Scientist: Which surface does this binder cover? The target is a glycogenin glucosyltransferase from Protostomia, and the binder is an 85-residue minibinder.

Target sequence: MSEAWVTLATHDGYAQGALVLAHSLRAVNTSKKLHCMLTKQVSPSLRAELESQFDAVTYVDVLDSNDQENLSLINRPDLGVTFTKLHCWRLTQYQKAVFLDADTLVLQNADELFERPEFSAAADIGWPDCFNSGVFVYVPSIETYRRLLQFAITHGSFDGGDQGLLNEFFAGWRDLPAIHRLPFIYNMTAGSFYSYAAAYKR

Starting binder: SSLDKAIKLLSKALKDAEESQDKESAKELIAAINSAKKIFKDSDVDGSVFVKELEIAKEIYSTSKNISTFIYAVDKFLSPMRRFQ

In silico complex, binder last:
């Protein structure tokens, strides 16, 4: 089974980001697959470019699943895009994956992240007791997907988004062995604007 | 120089946008050229990072049939520099 970088493009702005991300990953000669999840809100021309630049594409939408878990989302429109991101756990063709927000820029080969266990993430710059959800190492699992979905439906998110949800679900992350805490440099590669300024000062 | 390379890339893209009568892209590219000139004049930005970003932008420009992706990339790479205005 292979390993993959996974991103999500829910509209054209994120699709453009995902294309830049894909080019940056190729520029650093990653050995891992590139997988883009996208929705039908992405224009046909950008969908075609994503299909050409990524090794695989999965079309995902909040409401277009045939399984029972996705039907539970119909009554929770407040969780919208957050639930779309959770689909990354369904990509069970990969033995391990690293999720990157579509606006991430990778400037150095980061394949070492695939040696880290689930769940690995970097401390948030503004809230170091919480992790940033823009880069995380995970193991695709239908069971974990179902647990995350059920957790989101019953508990919600303290910030109304995916970072709050994942931080509450993986609340023990801070207390895990240090290998689960990604170095600050991965905040830099994950958020080019934010990380670029920090890397420059070093 | 990295400035010279950046201006050449942006100027080529501007010429292509003008020839295709894409007024919005041309406007954005003119703004990007002006921002780049100002930033490089007054900045202590690490040139090695910007060189990598330019290489990515050049690849996008040469491979993408959608100039909007290139403009997105340039705007993203210049955004920290615009803070100094």
């Amino acid at each position: 089974m292979s390993e993959a970088w996974v991103t999500l493009a829910t509209h054209d702005g994120y699709a453009q980001g995902a294309l830049v991300l894909a080019h940056s990953l190729r520029a650093v000669n990653t050995s891992k697959k590139l997988h883009c999840m996208l929705t039908k809100q992405v224009s046909p021309s950008l969908r075609a470019e994503l299909e050409s630049q990524f090794d695989a594409v999965t079309y995902v939408d909040v409401l277009d699943s045939n399984d029972q878990e996705n039907l539970s989302l119909i009554n929770r429109p407040d969780l919208g895009v957050t639930f779309t991101k959770l689909h990354c756990w369904r990509l069970t063709q990969y033995q391990k994956a690293v999720f990157l927000d579509a606006d991430t820029l990778v400037l150095q080969n980061a394949d070492e992240l695939f040696e880290r266990p689930e769940f690995s993430a970097a401390a948030d710059i503004g809230w170091p007791d919480c992790f940033n959800s823009g880069v995380f190492v995970y193991v695709p699992s239908i069971e974990t997907y179902r647990r995350l979905l059920q957790f989101a439906i019953t508990h919600g998110s303290f910030d109304g988004g995916d970072q709050g949800l994942l931080n509450e679900f993986f609340a023990g992350w801070r207390d895990l062995p240090a290998i689960h805490r990604l170095p600050f440099i991965y905040n830099m590669t994950a958020g080019s604007f934010y990380s670029y300024a920090a890397a420059y000062k070093r | 120089s990295s400035l010279d390379k950046a201006i050449k890339l942006l100027s080529k893209a501007l010429k292509d946008a003008e020839e295709s009568q894409d007024k919005e892209s041309a406007k954005e590219l003119i703004a990007a050229i002006n921002s780049a000139k100002k930033i490089f004049k007054d900045s202590d930005v690490d040139g090695s990072v910007f060189v990598k970003e330019l290489e990515i932008a050049k690849e996008i420009y040469s491979t993408s049939k959608n100039i909007s992706t290139f403009i997105y990339a340039v705007d993203k790479f210049l955004s920290p520099m615009r803070r100094f205005q």

Colleague: It covers the target helix running through Gln16, Val20, His23 and Ser24, and the neighbouring stretch from Asp103 to Leu107, mainly using its own third and fourth helices. Every structure and binding outcome here is a computational prediction, not an assay result. Each mutant is compared with the template, meaning the best design so far, and all replacements are in the binder.

Scientist: Does combining Asp44 to Ser, Ile60 to Val and Tyr72 to Asn sacrifice binding strength?

Colleague: Yes, predicted strength drops sharply. The mutant has no reliable placement on the target. In the template, Tyr72 lies against the target's Gln16, Gly17 and Val20, Ile60 meets Val20 and His23, and loop residue Asp44 makes no lasting contact. Losing the broad ring may matter, but the replacements can't be separated.

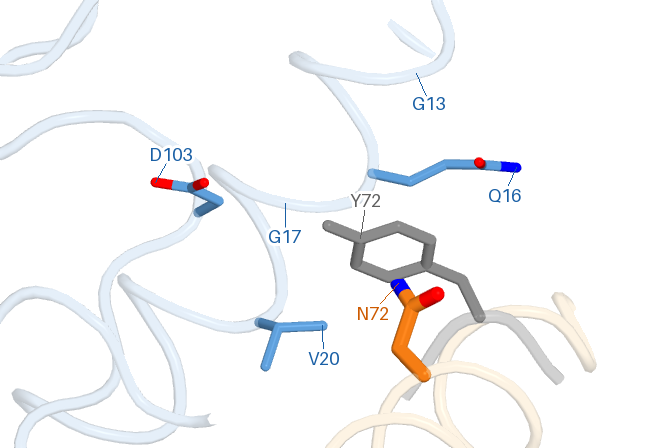
Tyr72 to Asn, overlaid on the template's pose near the target's Gln16, Gly17 and Val20, with the old side chain gray, the new one orange and target residues blue. In every panel, a dashed line is a polar contact in that particular model; the discussion ignores those that don't recur across predictions.

Scientist: With Glu59 to Leu, does the binder hold the target less or more avidly?

Colleague: Less avidly, the prediction says. Glu59, on the third helix, only grazes the target's His23, yet with leucine the pose becomes uncertain. A polar side chain may suit this edge, though so faint a contact explains little.

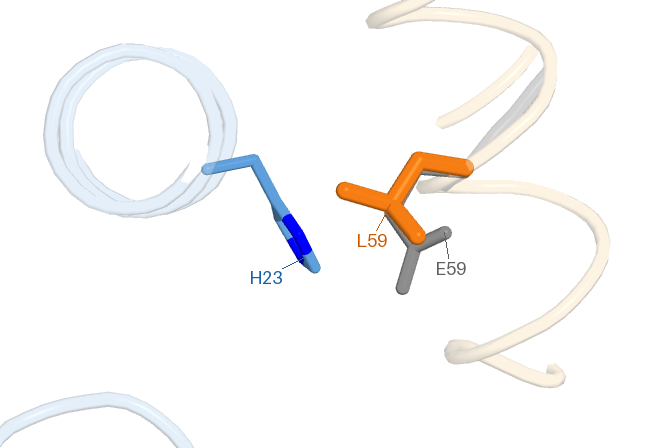
Glu59 to Leu beside the target's His23.

Scientist: Do Lys65 to Ala, Ala73 to Ile and Lys76 to Arg together favour or disfavour binding?

Colleague: They strongly disfavour predicted binding, and no clear pose emerges. Lys65 brushes the target's Glu49, Ala73 brushes Val20, and Lys76 hydrogen-bonds to the backbone of Asp103. Isoleucine might crowd a space that alanine fits, or arginine might disturb that bond.

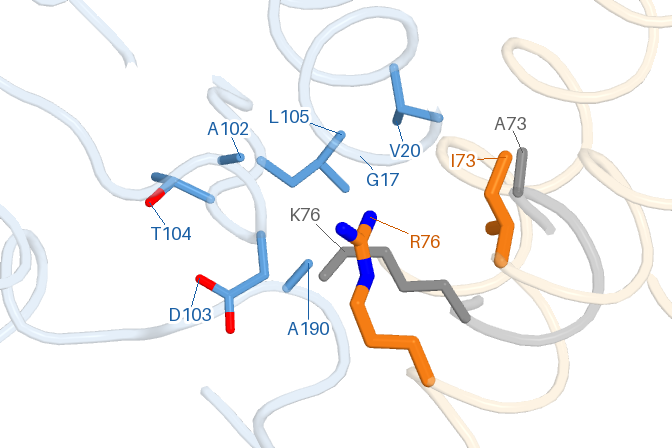
Lys76 to Arg and Ala73 to Ile near the target's Val20, Asp103 and Leu105.

Scientist: Does the mutant with Ile56 to Trp, Tyr72 to Gln and Ser79 to His improve or worsen binding?

Colleague: It worsens the prediction greatly. Ile56 normally nestles against the target's His23 and Ser24, where tryptophan may be too bulky, and glutamine removes the ring over Gly17. Ser79 has no regular partner. Without a trustworthy new pose, those explanations remain guesses.

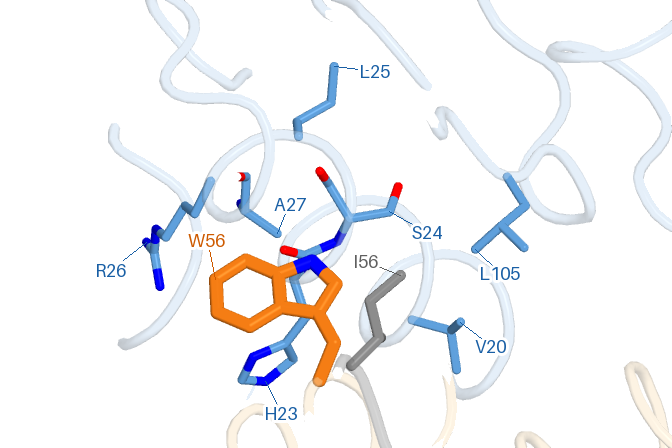
Ile56 to Trp, overlaid on the template's pose near the target's His23, Ser24 and Ala27.

Scientist: True or false: Tyr72 to Glu, Lys76 to Arg and Phe77 to Tyr together strengthen binding.

Colleague: False; modelled binding is much weaker, with no settled arrangement. Glutamate would put a charge where the ring covers the target's Val20. Phe77 rests on Val20 and Leu105, a greasy spot that may resent an added hydroxyl, and the lysine bonded to Asp103 changes too.

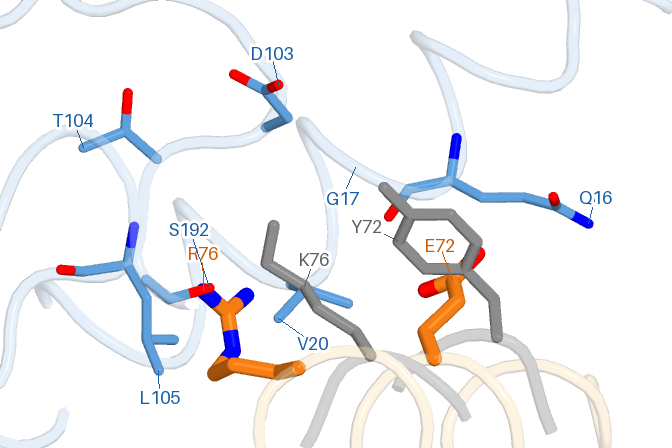
Lys76 to Arg and Tyr72 to Glu, overlaid on the template's pose near the target's Gln16, Val20 and Asp103.

Scientist: Should I prioritize Val74 to Leu with Lys76 to Phe and Pro80 to Ser?

Colleague: Yes, predicted binding rises, and this becomes the template. Phe76 gives up lysine's hydrogen bond but lies against the target's Val20, Leu105, Tyr200 and Arg202. Ser80 touches and hydrogen-bonds to Tyr200, where proline had no steady contact, while position 74 stays out of the interface. The binder shifts, bringing Ile56 against the target's Ala27 and breaking Ser64's bond to Glu49. Burying an aromatic ring plausibly helps, though the credit belongs to the set.

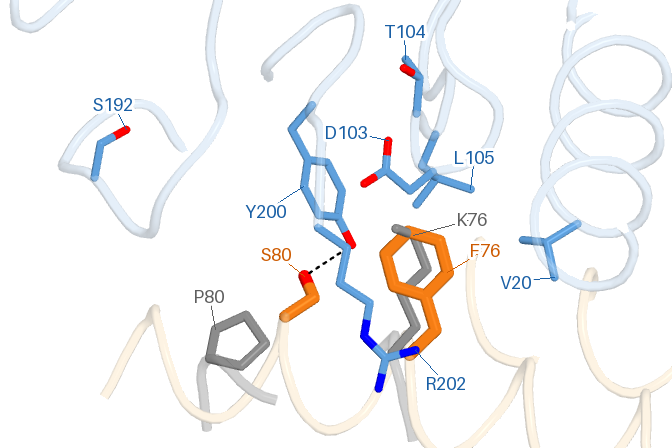
Lys76 to Phe and Pro80 to Ser near the target's Leu105, Tyr200 and Arg202.

Scientist: Do Ser48 to Thr, Val49 to Pro and Ile60 to Val sacrifice strength?

Colleague: No, computed strength improves, and all three are carried forward. Thr48, like the serine, has no stable contact. Pro49 still skims the target's Leu107 and now also Ala197, Val60 keeps isoleucine's contacts with Val20 and His23, and Ile56 leaves Ala27. That hardly explains the gain, although proline might steady the start of the third helix. Val60 was also in the first mutant, so it is evidently tolerable in this setting.

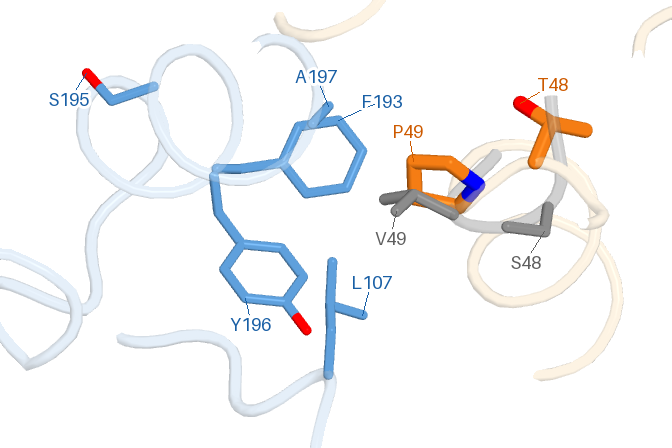
Val49 to Pro and Ser48 to Thr near the target's Leu107, Tyr196 and Ala197.

Scientist: Is the Ile67 to Tyr mutant less or more avid than the template?

Colleague: Less avid, as modelled. Neither side chain at this fourth-helix position consistently reaches the target, but the binder's Val60 loses contact with the target's Val20. The larger ring may disturb the binder's own packing.

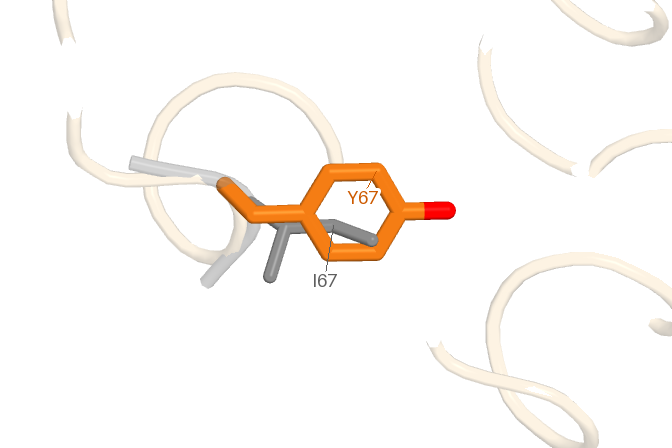
Ile67 to Tyr, with no target residue close enough to be drawn.

Scientist: Comment on how Asn66 to Phe, Ser79 to Phe and Phe84 to Tyr affect binding.

Colleague: They heavily disfavour it in the prediction, leaving the docking unresolved. In the template, loop residue Asn66 hydrogen-bonds to the target's Glu49, which a phenylalanine side chain cannot do. Ser79 makes no sustained contact and Phe84 only brushes Ala197, so their part is unclear.

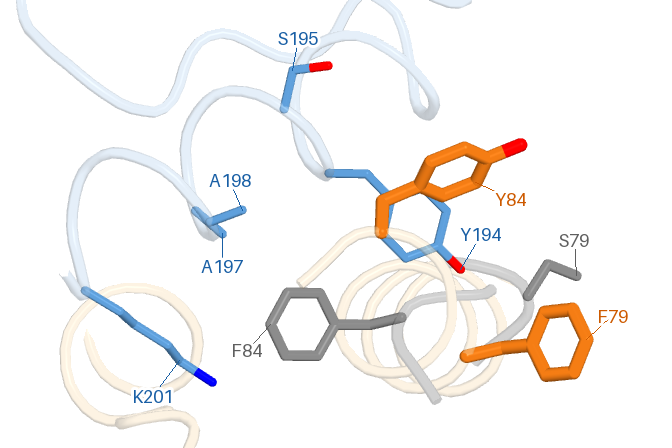
Phe84 to Tyr and Ser79 to Phe, overlaid on the template's pose near the target's Tyr194, Ala197 and Lys201.

Scientist: Can you tell me whether Asp46 to Glu, Ser68 to Asp and Phe77 to Tyr improve or worsen binding?

Colleague: They are expected to worsen it considerably. Position 46 loses its faint touch on the target's Tyr200. Ser68's hydrogen bond to Gln16 dwindles to a glancing contact with aspartate, and Tyr77 keeps Leu105 but loses Val20. Both changes loosen the hold on the same target helix, which may account for the drop.

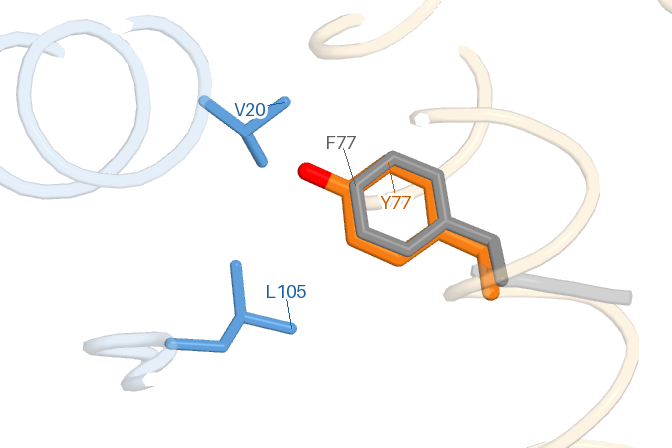
Phe77 to Tyr beside the target's Val20 and Leu105.

Scientist: True or false: Phe50 to His, Ile56 to Arg and Ser80 to Ala strengthen binding.

Colleague: False; predicted binding falls steeply, and the binder finds no convincing position. Neither Phe50 nor Ser80 contacts the target steadily in this template, while Ile56 sits against Ser24. Arginine, like tryptophan earlier, may be too large there, though histidine could also unsettle the binder's fold.

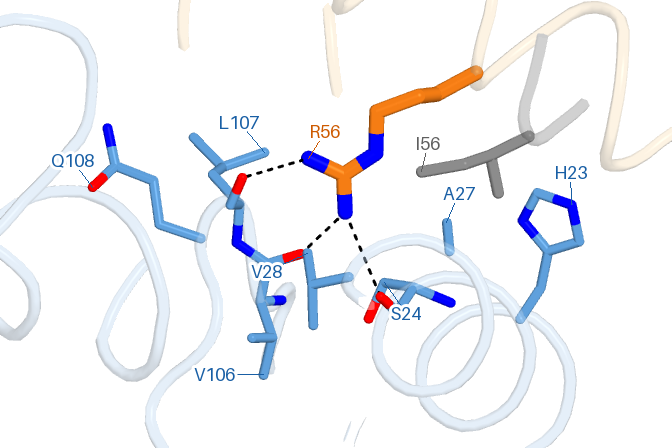
Ile56 to Arg near the target's His23, Ser24 and Leu107.

Scientist: Should I prioritize Asp44 to Asn, Lys52 to Tyr and Ser68 to Val?

Colleague: No, expected binding is far lower, with no dependable pose. Asp44 lacks a steady partner, but Lys52 hydrogen-bonds to the backbone of the target's Leu107, and Ser68 to Gln16. Valine has no hydroxyl and tyrosine has a different reach, so both anchors are probably lost.

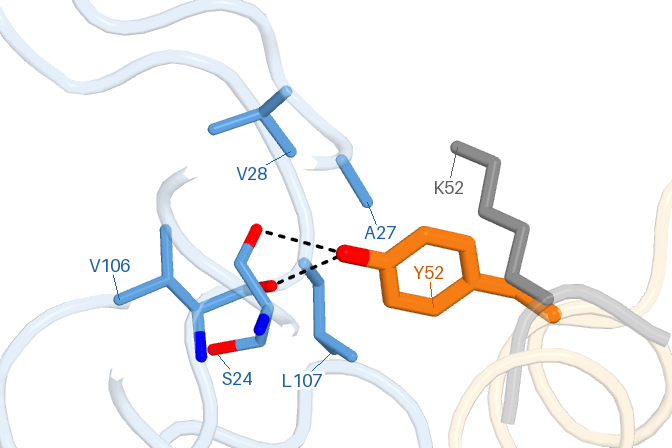
Lys52 to Tyr near the target's Ala27, Val106 and Leu107.

Scientist: Does pairing Lys52 to Arg with Tyr72 to Arg cost binding strength?

Colleague: Yes, a great deal by the prediction, and the complex is poorly defined. Arginine at 52 could in principle still bond to the target's Leu107 backbone. At 72, a flexible, charged chain seems a poor substitute for a flat ring over Gly17 and Val20, but either replacement could be responsible.

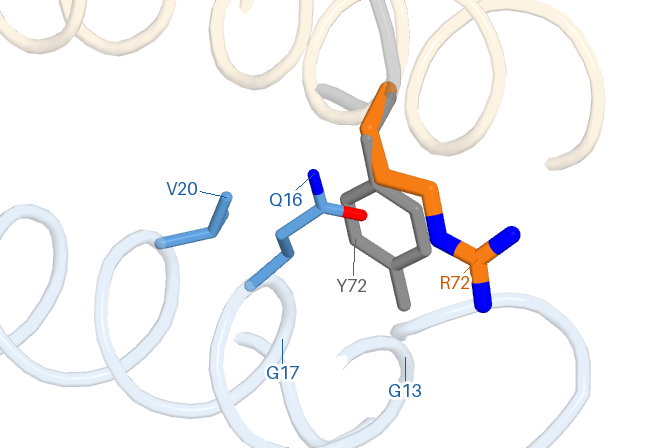
Tyr72 to Arg near the target's Gln16, Gly17 and Val20.

Scientist: With Asp16 to Glu and Phe77 to Val, is binding less or more avid?

Colleague: More avid in the model, making this the template. Position 16, on the binder's first helix, has no steady target contact either way. Val77 gives up phenylalanine's contacts with the target's Val20 and Leu105, and Asn66 loses its bond to Glu49. However, the binder's Ile56 gains Leu105, Phe76 gains Thr104 and Arg83 gains Arg202. A smaller residue at 77 may let its neighbours settle closer, which would also fit the poor showing of both mutants with tyrosine there.

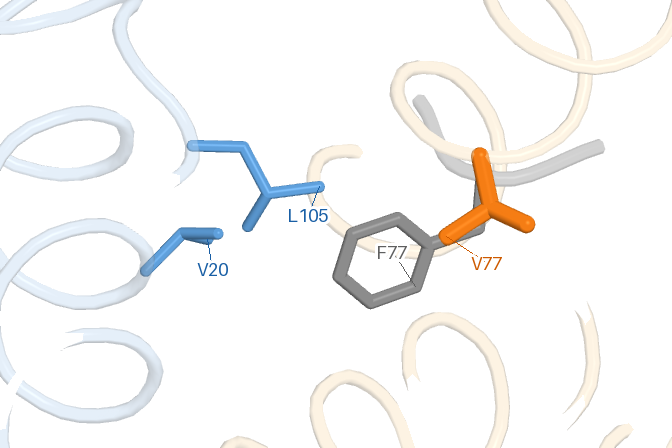
Phe77 to Val beside the target's Val20 and Leu105.

Scientist: Does Glu53 to Met favour or disfavour binding?

Colleague: It favours predicted binding, and we keep it. Glutamate on the third helix lies against the target's Leu105 and Leu107; methionine retains both and reaches Tyr200. The binder's Pro49 also gains Tyr196, while Arg83 loses its packing against Arg202 and Phe84 against Gly191. This replacement comes alone, so the gain is its own, probably because a flexible nonpolar chain suits that hydrophobic patch better than a charge.

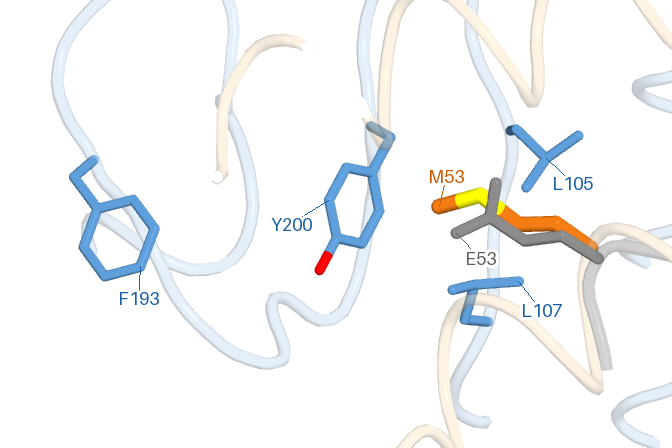
Glu53 to Met among the target's Leu105, Leu107, Phe193 and Tyr200.

Scientist: Do Tyr72 to Phe, Phe76 to Leu and Phe84 to Pro improve or worsen binding?

Colleague: They worsen computed binding severely, and no pose is credible. In the template, Tyr72 spans the target's Gln16, Gly17, Val20 and Arg202. Phe76 lies against Asp103 through Leu105, Lys201 and Arg202, and Phe84 against Phe193 and Tyr200. Removing a hydroxyl and two rings probably strips away too much, and proline may distort the helix end.

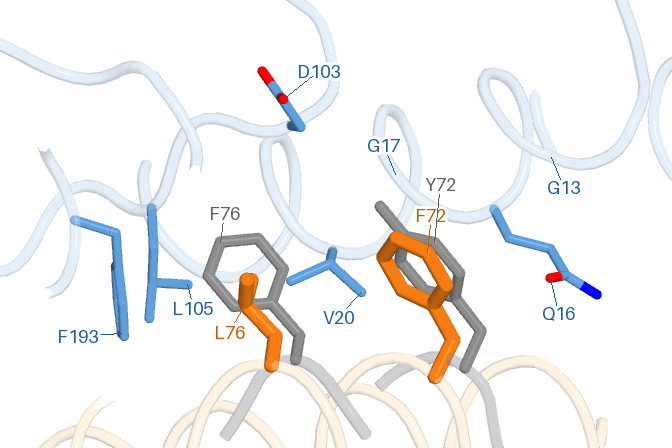
Tyr72 to Phe and Phe76 to Leu near the target's Val20, Asp103 and Leu105.

Scientist: Which design comes out best overall?

Colleague: The one completed by Glu53 to Met, predicted to bind far better than the start, with a confidently modelled interface. It also carries Glu16, Thr48, Pro49, Val60, Leu74, Phe76, Val77 and Ser80.

Final binder: SSLDKAIKLLSKALKEAEESQDKESAKELIAAINSAKKIFKDSDVDGTPFVKMLEIAKEVYSTSKNISTFIYALDFVLSSMRRFQ

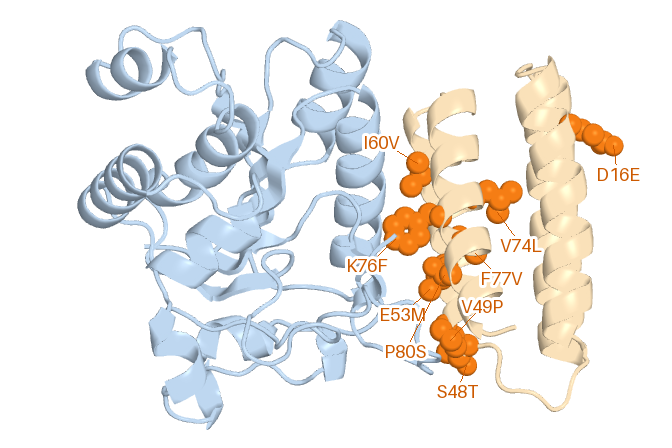
The whole final complex, with the target pale blue, the binder pale orange and side chains that differ from the start as orange spheres.

Scientist: What does this target want from a binder?

Colleague: The predictions favour a nonpolar centre: methionine at binder position 53 against the target's Leu105, Leu107 and Tyr200, with compact aliphatic residues at 56 and 60 along Val20, His23 and Ser24. They favour rings on the fourth helix, with Tyr72 over Gly17, Phe76 between Leu105 and Arg202, and Phe84 on Phe193 and Tyr200, while position 77 can be small.

Around that centre, the binder's Lys52 bonds to the target's Leu107 backbone, Ser68 to Gln16, and the Asp46 backbone to Tyr196. Its Arg83 bonds to the Lys201 backbone, and Asp75 forms a salt bridge with Arg202.

The predictions argue against leucine at 59 and tyrosine at 67, each examined alone. Less certainly, since these come only in combinations, they advise against large residues at 56, tyrosine at 77, and replacing Lys52, Ser68 or Tyr72.